Side-chain swaps in a minibinder for a bAvd-like protein

The target is a bAvd-like domain-containing protein from Candidatus Accumulibacter: MKTTSTGYAAAPLYVDAFALCEWLLGHFGDDSRVVPQALCRCALTLFEAITLALKGRRREEHVEIADEHLIRLRAQLRLAQAMRYLSEAQMLHALERADAIGRQLGGWLRSFEPI

The starting binder has 94 residues: SNFSPEEQGYIDRFRALLRKVLVEELGNTEEEFSAFFDEVLRQADEALRRGNADEVVAEAARREAESEDPVEANFHASLRILLSELAFMRRENQ

The predicted pose of the binder on its target:
């Protein structure tokens, strides 16, 4: 079974990011409220940055963009819970997935550095 | 025994995503992919039936981090992602 090739060297990272983005859009994709809309835009930017990085398009730049948006997303998730747009359980579930993405991004950033 | 319509909807979407990566992008056969996904789903279903989903998710996360073989790492990641979501859905419906 092949799990890596050009453009998808970190297939688990792509699947994780897609799943988090899909989960958030499923909850808030048609939402008109400011914080849910910001969550969706941040999630889309995170996923797009990861996709571009996996395709080799200015990889280091896009990994940094993804990391920044992961930080923003964590904050927005906590705000969404505080505003009762998410339950605490929903917020924690999303944060756990964001943590998994963060660990994978961290491994990727280290692969760009000298030994 | 059966997944709810919401759960089955998620399973179908997750399967389609994984197929896109593993078959369309990476060139695996449909048979290889089906065997891979069927085993992920079987283990997720078993964990849900036994009520030990949190333990299985945690173990999958450990094995994912420890695996040097990309195939094994992807399997454990897929199981973690699918099972954690299905377990979460069931908790939300209680």
């Amino acid at each position: 079974m092949k799990t890596t090739s050009t453009g998808y060297a970190a297939a688990p990272l792509y699947v994780d990011a897609f799943a988090l983005c899909e989960w958030l859009l499923g909850h808030f994709g048609d939402d008109s409220r400011v914080v849910p809309q910001a969550l969706c835009r941040c999630a889309l930017t995170l996923f797009e940055a990861i996709t571009l990085a996996l395709k080799g398009r200015r990889r280091e730049e896009h990994v940094e963009i993804a990391d920044e948006h992961l930080i923003r997303l964590r904050a927005q998730l906590r705000l969404a819970q505080a505003m009762r747009y998410l339950s605490e359980a929903q917020m924690l579930h999303a944060l756990e997935r964001a943590d998994a993405i963060g660990r994978q991004l961290g491994g990727w950033l280290r692969s760009f550095e000298p030994i | 025994s059966n997944f709810s319509p919401e759960e089955q909807g998620y399973i179908d979407r997750f399967r389609a995503l994984l197929r896109k990566v593993l078959v369309e992008e990476l060139g695996n056969t449909e048979e290889e992919f089906s065997a891979f996904f069927d085993e992920v789903l079987r283990q997720a279903d078993e964990a849900l039936r036994r009520g030990n989903a949190d333990e299985v998710v945690a173990e999958a996360a450990r094995r994912e981090a420890e695996s040097e073989d990309p195939v094994e790492a992807n399997f454990h990641a897929s199981l973690r992602i699918l099972l954690s979501e299905l377990a979460f859905m069931r908790r939300e419906n209680q």

The site runs from the target's N-terminal tail across a largely nonpolar helical patch (Pro12, Tyr14, Val15, Phe18) to Trp23, His93 and Arg97, with acidic Asp16 and Glu22 alongside. The binder meets it mainly through helices 1 and 4. All structures and outcomes here are computed, not measured, and real binding may differ. Each candidate carries swaps in the binder and is compared with the reference, the best design so far.

1. Q: Should F88S go into the next round? A: No; it is predicted to weaken binding. Phe88, on helix 4, packs against the target's Trp23, Ala89, Gln90 and His93. Small, polar serine probably cannot cover that surface, and the candidate has no reliable docked position.

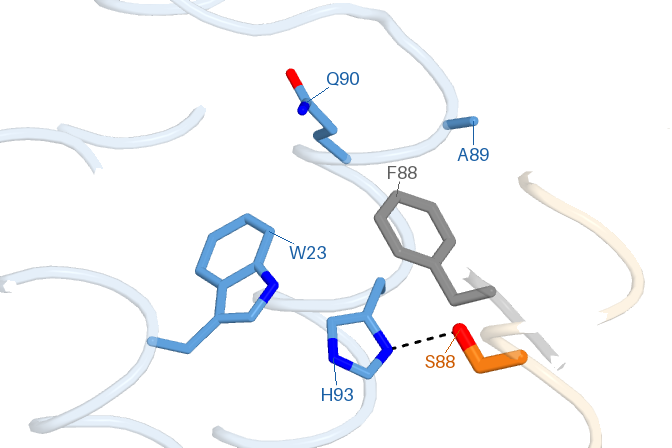
F88S by target Trp23, Ala89, Gln90 and His93, with the old side chain gray, the new one orange and target residues blue. Only one of the repeated predictions is pictured each time, with dashes for its possible hydrogen bonds; a bond that most other predictions lack is treated as absent in the text.

2. Q: Does F36W favor or disfavor binding? A: Neither, by prediction. Phe36, on helix 2, touches the target's Met1. The larger tryptophan finds no lasting partner, while binder Leu18 gains contact with target Val15. The original contact looks dispensable, but the reference stays.

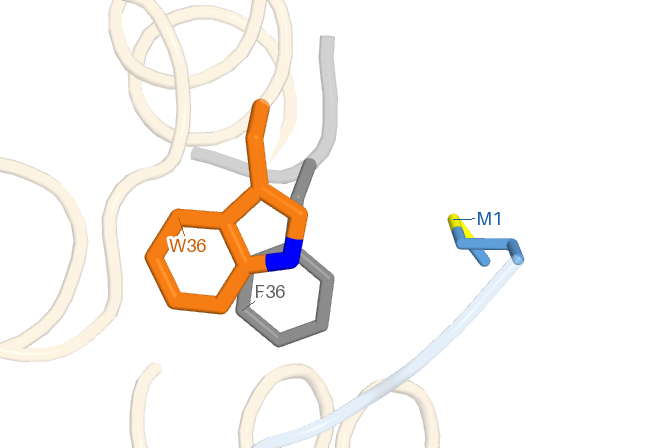
F36W by target Met1.

3. Q: Does R13N leave binding intact? A: Yes, predicted binding is essentially untouched. Arg13, on helix 1, packs and forms a salt bridge with target Glu22. Asparagine hydrogen-bonds to it instead, so a neutral polar partner may suffice. Binder Asn74 also loses target Thr3. The swap is not kept.

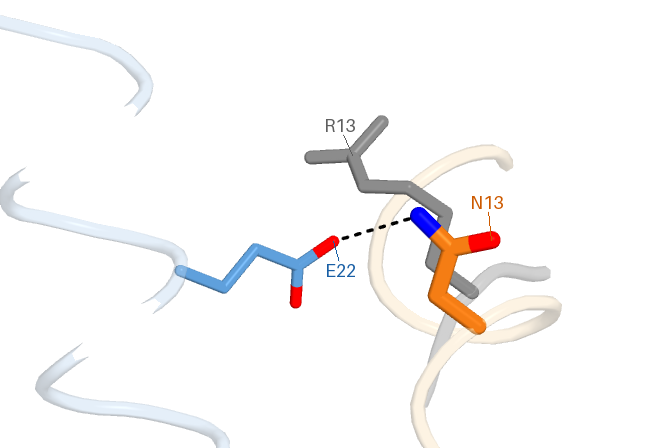
R13N by target Glu22.

4. Q: What's the verdict on E25D with V71E? A: Indifferent: no real change is expected. On helix 1, Glu25 packs on target Tyr8 and pairs with Lys55, which the shorter aspartate only grazes. On helix 4, Glu71 rests against target Met1 as valine does. Binder Leu26 and Asn74 lose target Thr3. Neither swap is adopted.

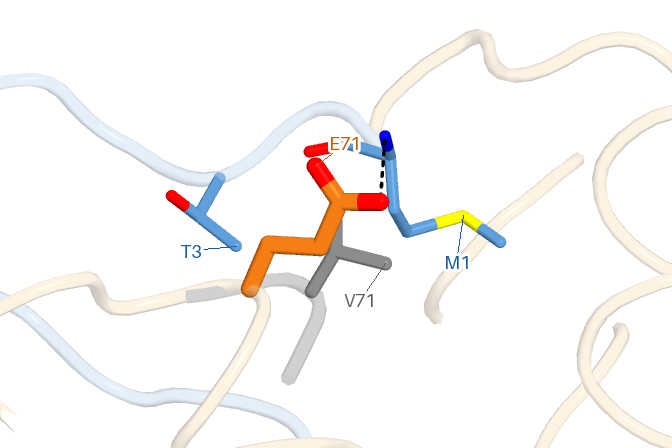
V71E by target Met1 and Thr3.

5. Q: True or false: L26T changes binding very little. A: False; predicted binding improves. Leu26, on helix 1, lies against target Lys2, Thr3 and Thr4. Threonine keeps Lys2 and Thr3, and binder Asn74 loses Thr3. These contacts do not explain the gain. This candidate becomes the reference.

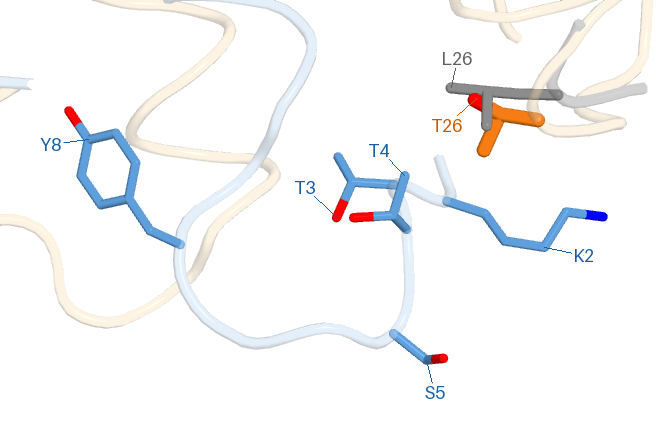
L26T by target Lys2, Thr3, Thr4, Ser5 and Tyr8.

6. Q: Should F88G be carried forward? A: No; it is predicted to undermine binding severely. Glycine removes the ring lying on target Trp23 and His93, and no dependable complex emerges. As with serine, lost packing is the likely cause, and glycine may also loosen helix 4.

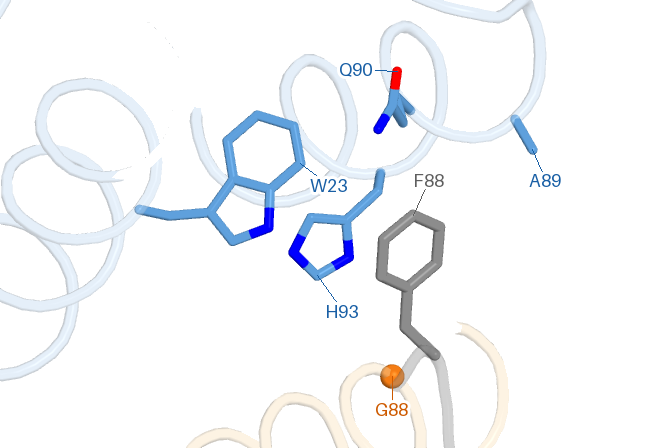
F88G by target Trp23, Ala89, Gln90 and His93.

7. Q: Do P70Y and E85K together help or hinder binding? A: They hinder it greatly in the prediction. On helix 4, Pro70 touches target Thr3, while Glu85 hydrogen-bonds to target Trp23 and His93 and pairs with Arg97. The candidate's placement is uncertain. Lysine could repel Arg97, or tyrosine could crowd the tail; their effects cannot be separated.

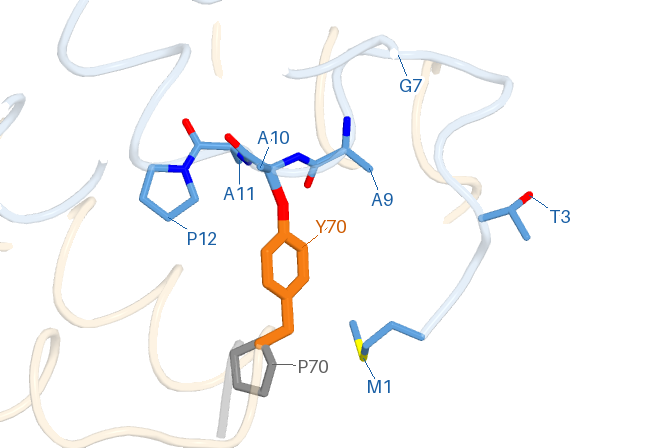
P70Y by target Met1, Thr3, Gly7 and Pro12.

8. Q: Does binding survive S84P with F88D? A: No, predicted binding is badly impaired, with no convincing docking. Ser84 hydrogen-bonds to target Arg97; proline cannot donate that bond and tends to kink helices. Aspartate replaces the Phe88 ring with a small charged group. Either could disrupt this stretch of helix 4.

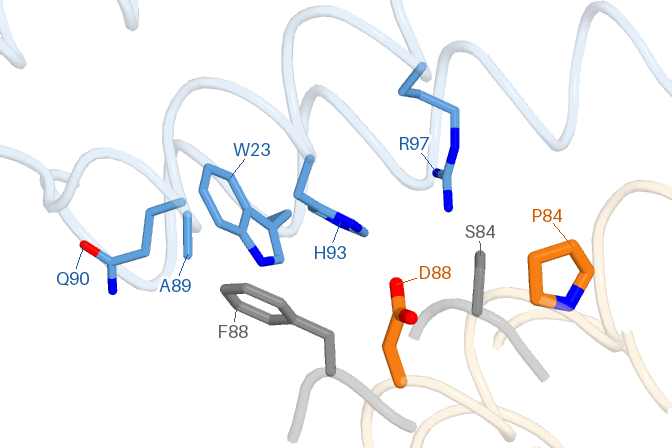
F88D and S84P by target Trp23, Gln90, His93 and Arg97.

9. Q: What's the verdict on L17A, A77E and E85A? A: Unfavorable: much weaker predicted binding and no trustworthy arrangement. Leu17, on helix 1, covers target Tyr14, Val15 and Phe18, and Ala77, on helix 4, sits against target Pro12. The swaps plausibly thin that nonpolar packing, push a charge into it and remove Glu85's polar bonds. None can be blamed individually.

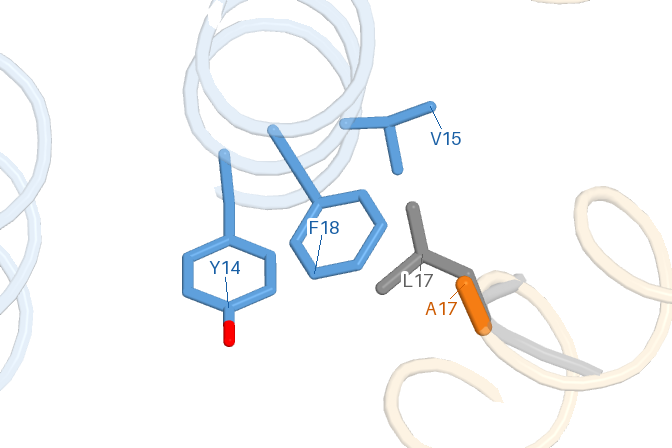
L17A by target Tyr14, Val15 and Phe18, with the candidate laid onto the earlier design's pose.

10. Q: True or false: N28W with F36H makes little difference to binding. A: False; modelled binding deteriorates sharply. Asn28, in the loop after helix 1, packs on target Met1 and Lys2 and hydrogen-bonds to the Lys2 backbone; Phe36 also touches Met1. The candidate cannot be placed reliably. A bulky loop residue or polar histidine in helix 2 might be responsible.

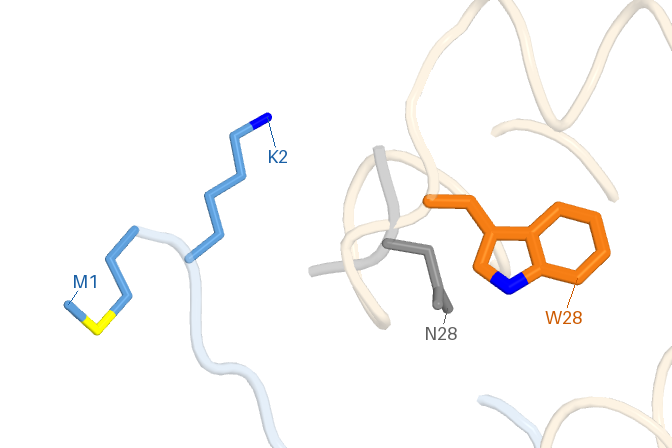
N28W by target Met1 and Lys2.

11. Q: Should N74F with R91K advance? A: Yes; they are predicted to boost binding greatly. On helix 4, Asn74 touches only target Pro12, whereas phenylalanine spreads over Thr3, Ala11, Pro12 and Val15. Binder Leu18 gains target Val15, and binder Val71 gains target Lys2. Neither arginine nor lysine at 91 holds a steady contact. A ring covering nonpolar surface is a plausible explanation, though it is not tested alone. Both swaps enter the reference.

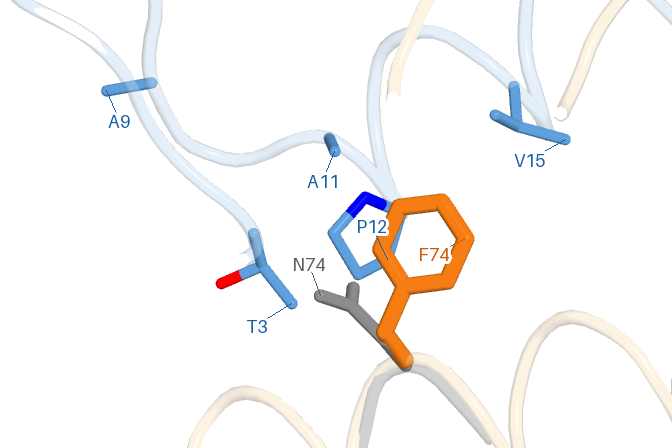
N74F by target Thr3, Ala11, Pro12 and Val15.

12. Q: Does R80V favor or disfavor binding? A: It strongly disfavors predicted binding. Arg80, on helix 4, forms a salt bridge with target Asp16. Valine is short and uncharged, and the docking becomes unreliable, suggesting that this charge pair helps anchor the binder.

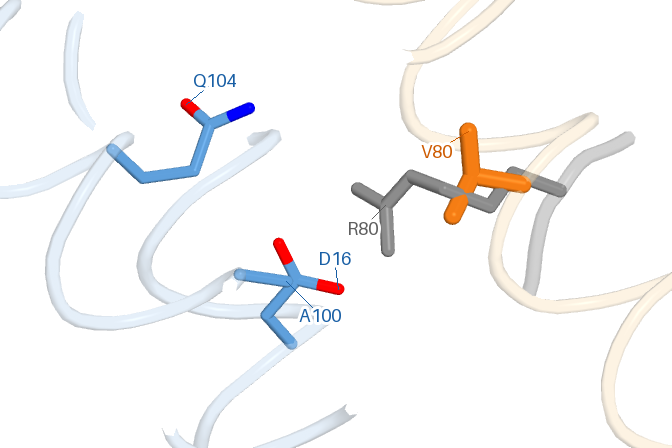
R80V by target Asp16, Ala100 and Gln104.

13. Q: Does F14I leave binding intact? A: No, it impairs computed binding. Phe14, on helix 1, packs on target Val15. Isoleucine loses that contact, although binder Leu17 gains target Tyr14. Being nonpolar seems insufficient here without the ring's reach.

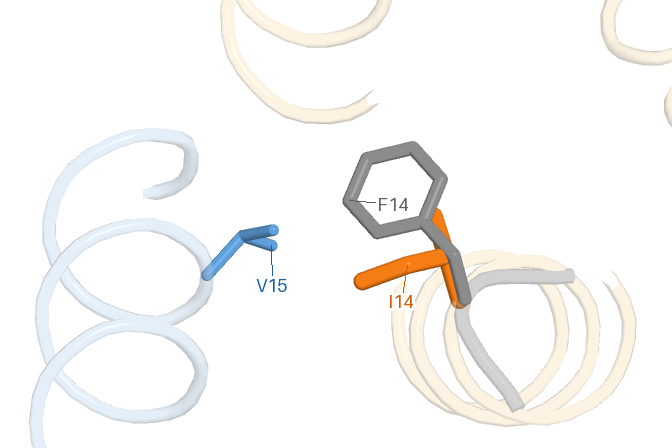
F14I by target Val15.

14. Q: What's the verdict on K20H, T26L and E64Q? A: Favorable: stronger predicted binding. On helix 3, Glu64 sits near the like charge of target Asp16; neutral glutamine removes that pairing and hydrogen-bonds to target Gln104. Position 20, on helix 1, has no steady contact either way. Threonine at 26 touches target Lys2, Thr3 and Thr4, but the restored leucine meets Gly7 and Tyr8. Binder Leu22, Pro70 and Val71 also gain Tyr8, while binder Asn28 and Val71 lose Lys2, and Phe74 loses Thr3. Charge relief and repacking may both help, but no swap is isolated. All three join the reference.

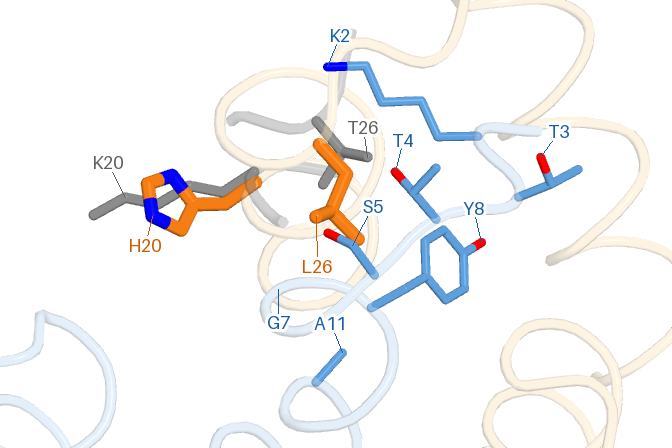
T26L and K20H by target Lys2, Thr3, Thr4, Gly7 and Tyr8.

15. Q: True or false: L18H with E85A changes binding very little. A: True, as modelled. On helix 1, histidine only brushes target Val15, where Leu18 packs. Ala85 gives up glutamate's bonds to target Trp23, His93 and Arg97, barely reaching His93. Binder Ile81 and Ser84 also lose their hydrogen bonds to Arg97. This polar network appears dispensable in this background. The reference stands.

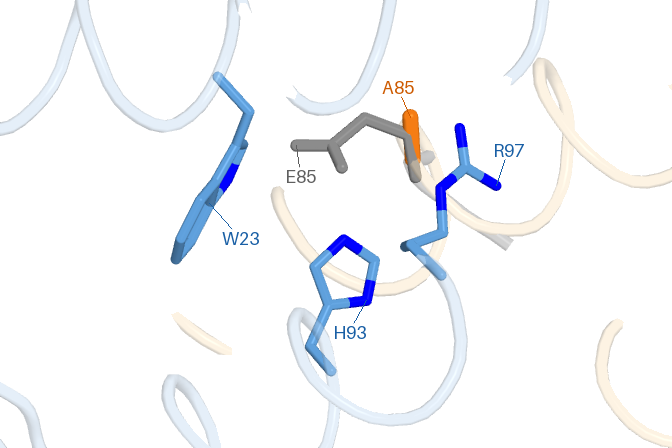
E85A by target Trp23, His93 and Arg97.

16. Q: Should N28R go forward? A: It is optional; predicted binding is about the same. Asn28 now touches only target Met1. The longer arginine instead packs on and hydrogen-bonds to target Tyr8, apparently an even trade. It is not kept.

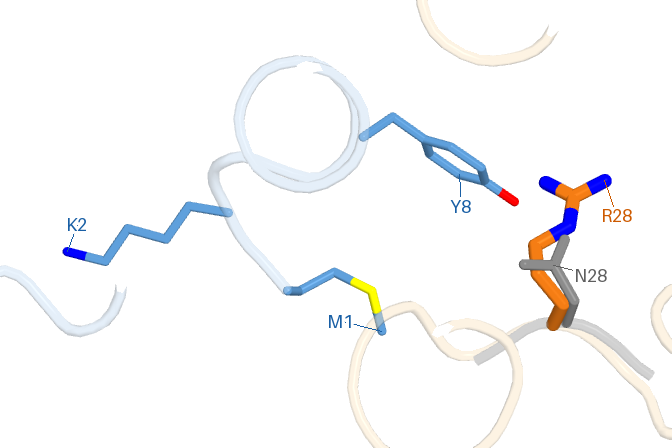
N28R by target Met1, Lys2 and Tyr8.

The best design is candidate 14, carrying K20H, E64Q, N74F and R91K relative to the start, with a confidently modelled interface and far better predicted binding: SNFSPEEQGYIDRFRALLRHVLVEELGNTEEEFSAFFDEVLRQADEALRRGNADEVVAEAARRQAESEDPVEAFFHASLRILLSELAFMRKENQ

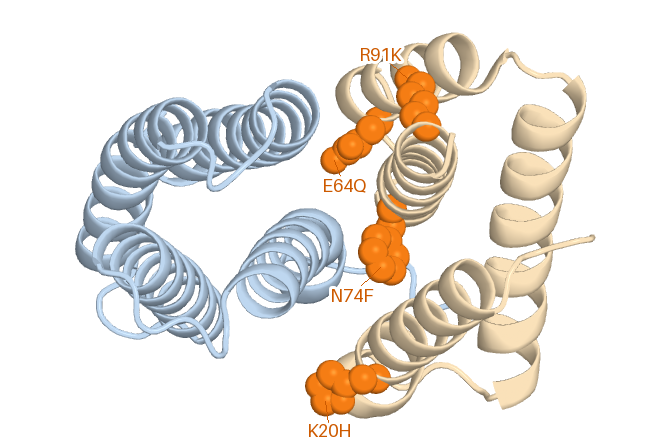
The final complex, with the target pale blue, the binder pale orange and side chains that differ from the start as orange spheres.

What does this target want? The predictions favor broad nonpolar cover of its Tyr8 to Phe18 stretch, supplied by binder Phe14, Leu17, Leu26, Ala77, Ile81 and Phe74. They favor a large ring at binder position 88 against target His93, and arginine at 80 opposite target Asp16. Neutral glutamine at 64 and phenylalanine at 74 look useful, though each arrives with other swaps. Binder positions 13, 25, 28, 36, 71 and 85 tolerate some changes, depending on the residue and background.

The predictions argue against shrinking Phe88, replacing Phe14 with isoleucine or removing Arg80's charge. Less certainly, since the evidence comes from combined swaps, they discourage proline within helix 4, a charge at 77, lysine at 85 facing target Arg97 and tryptophan at 28.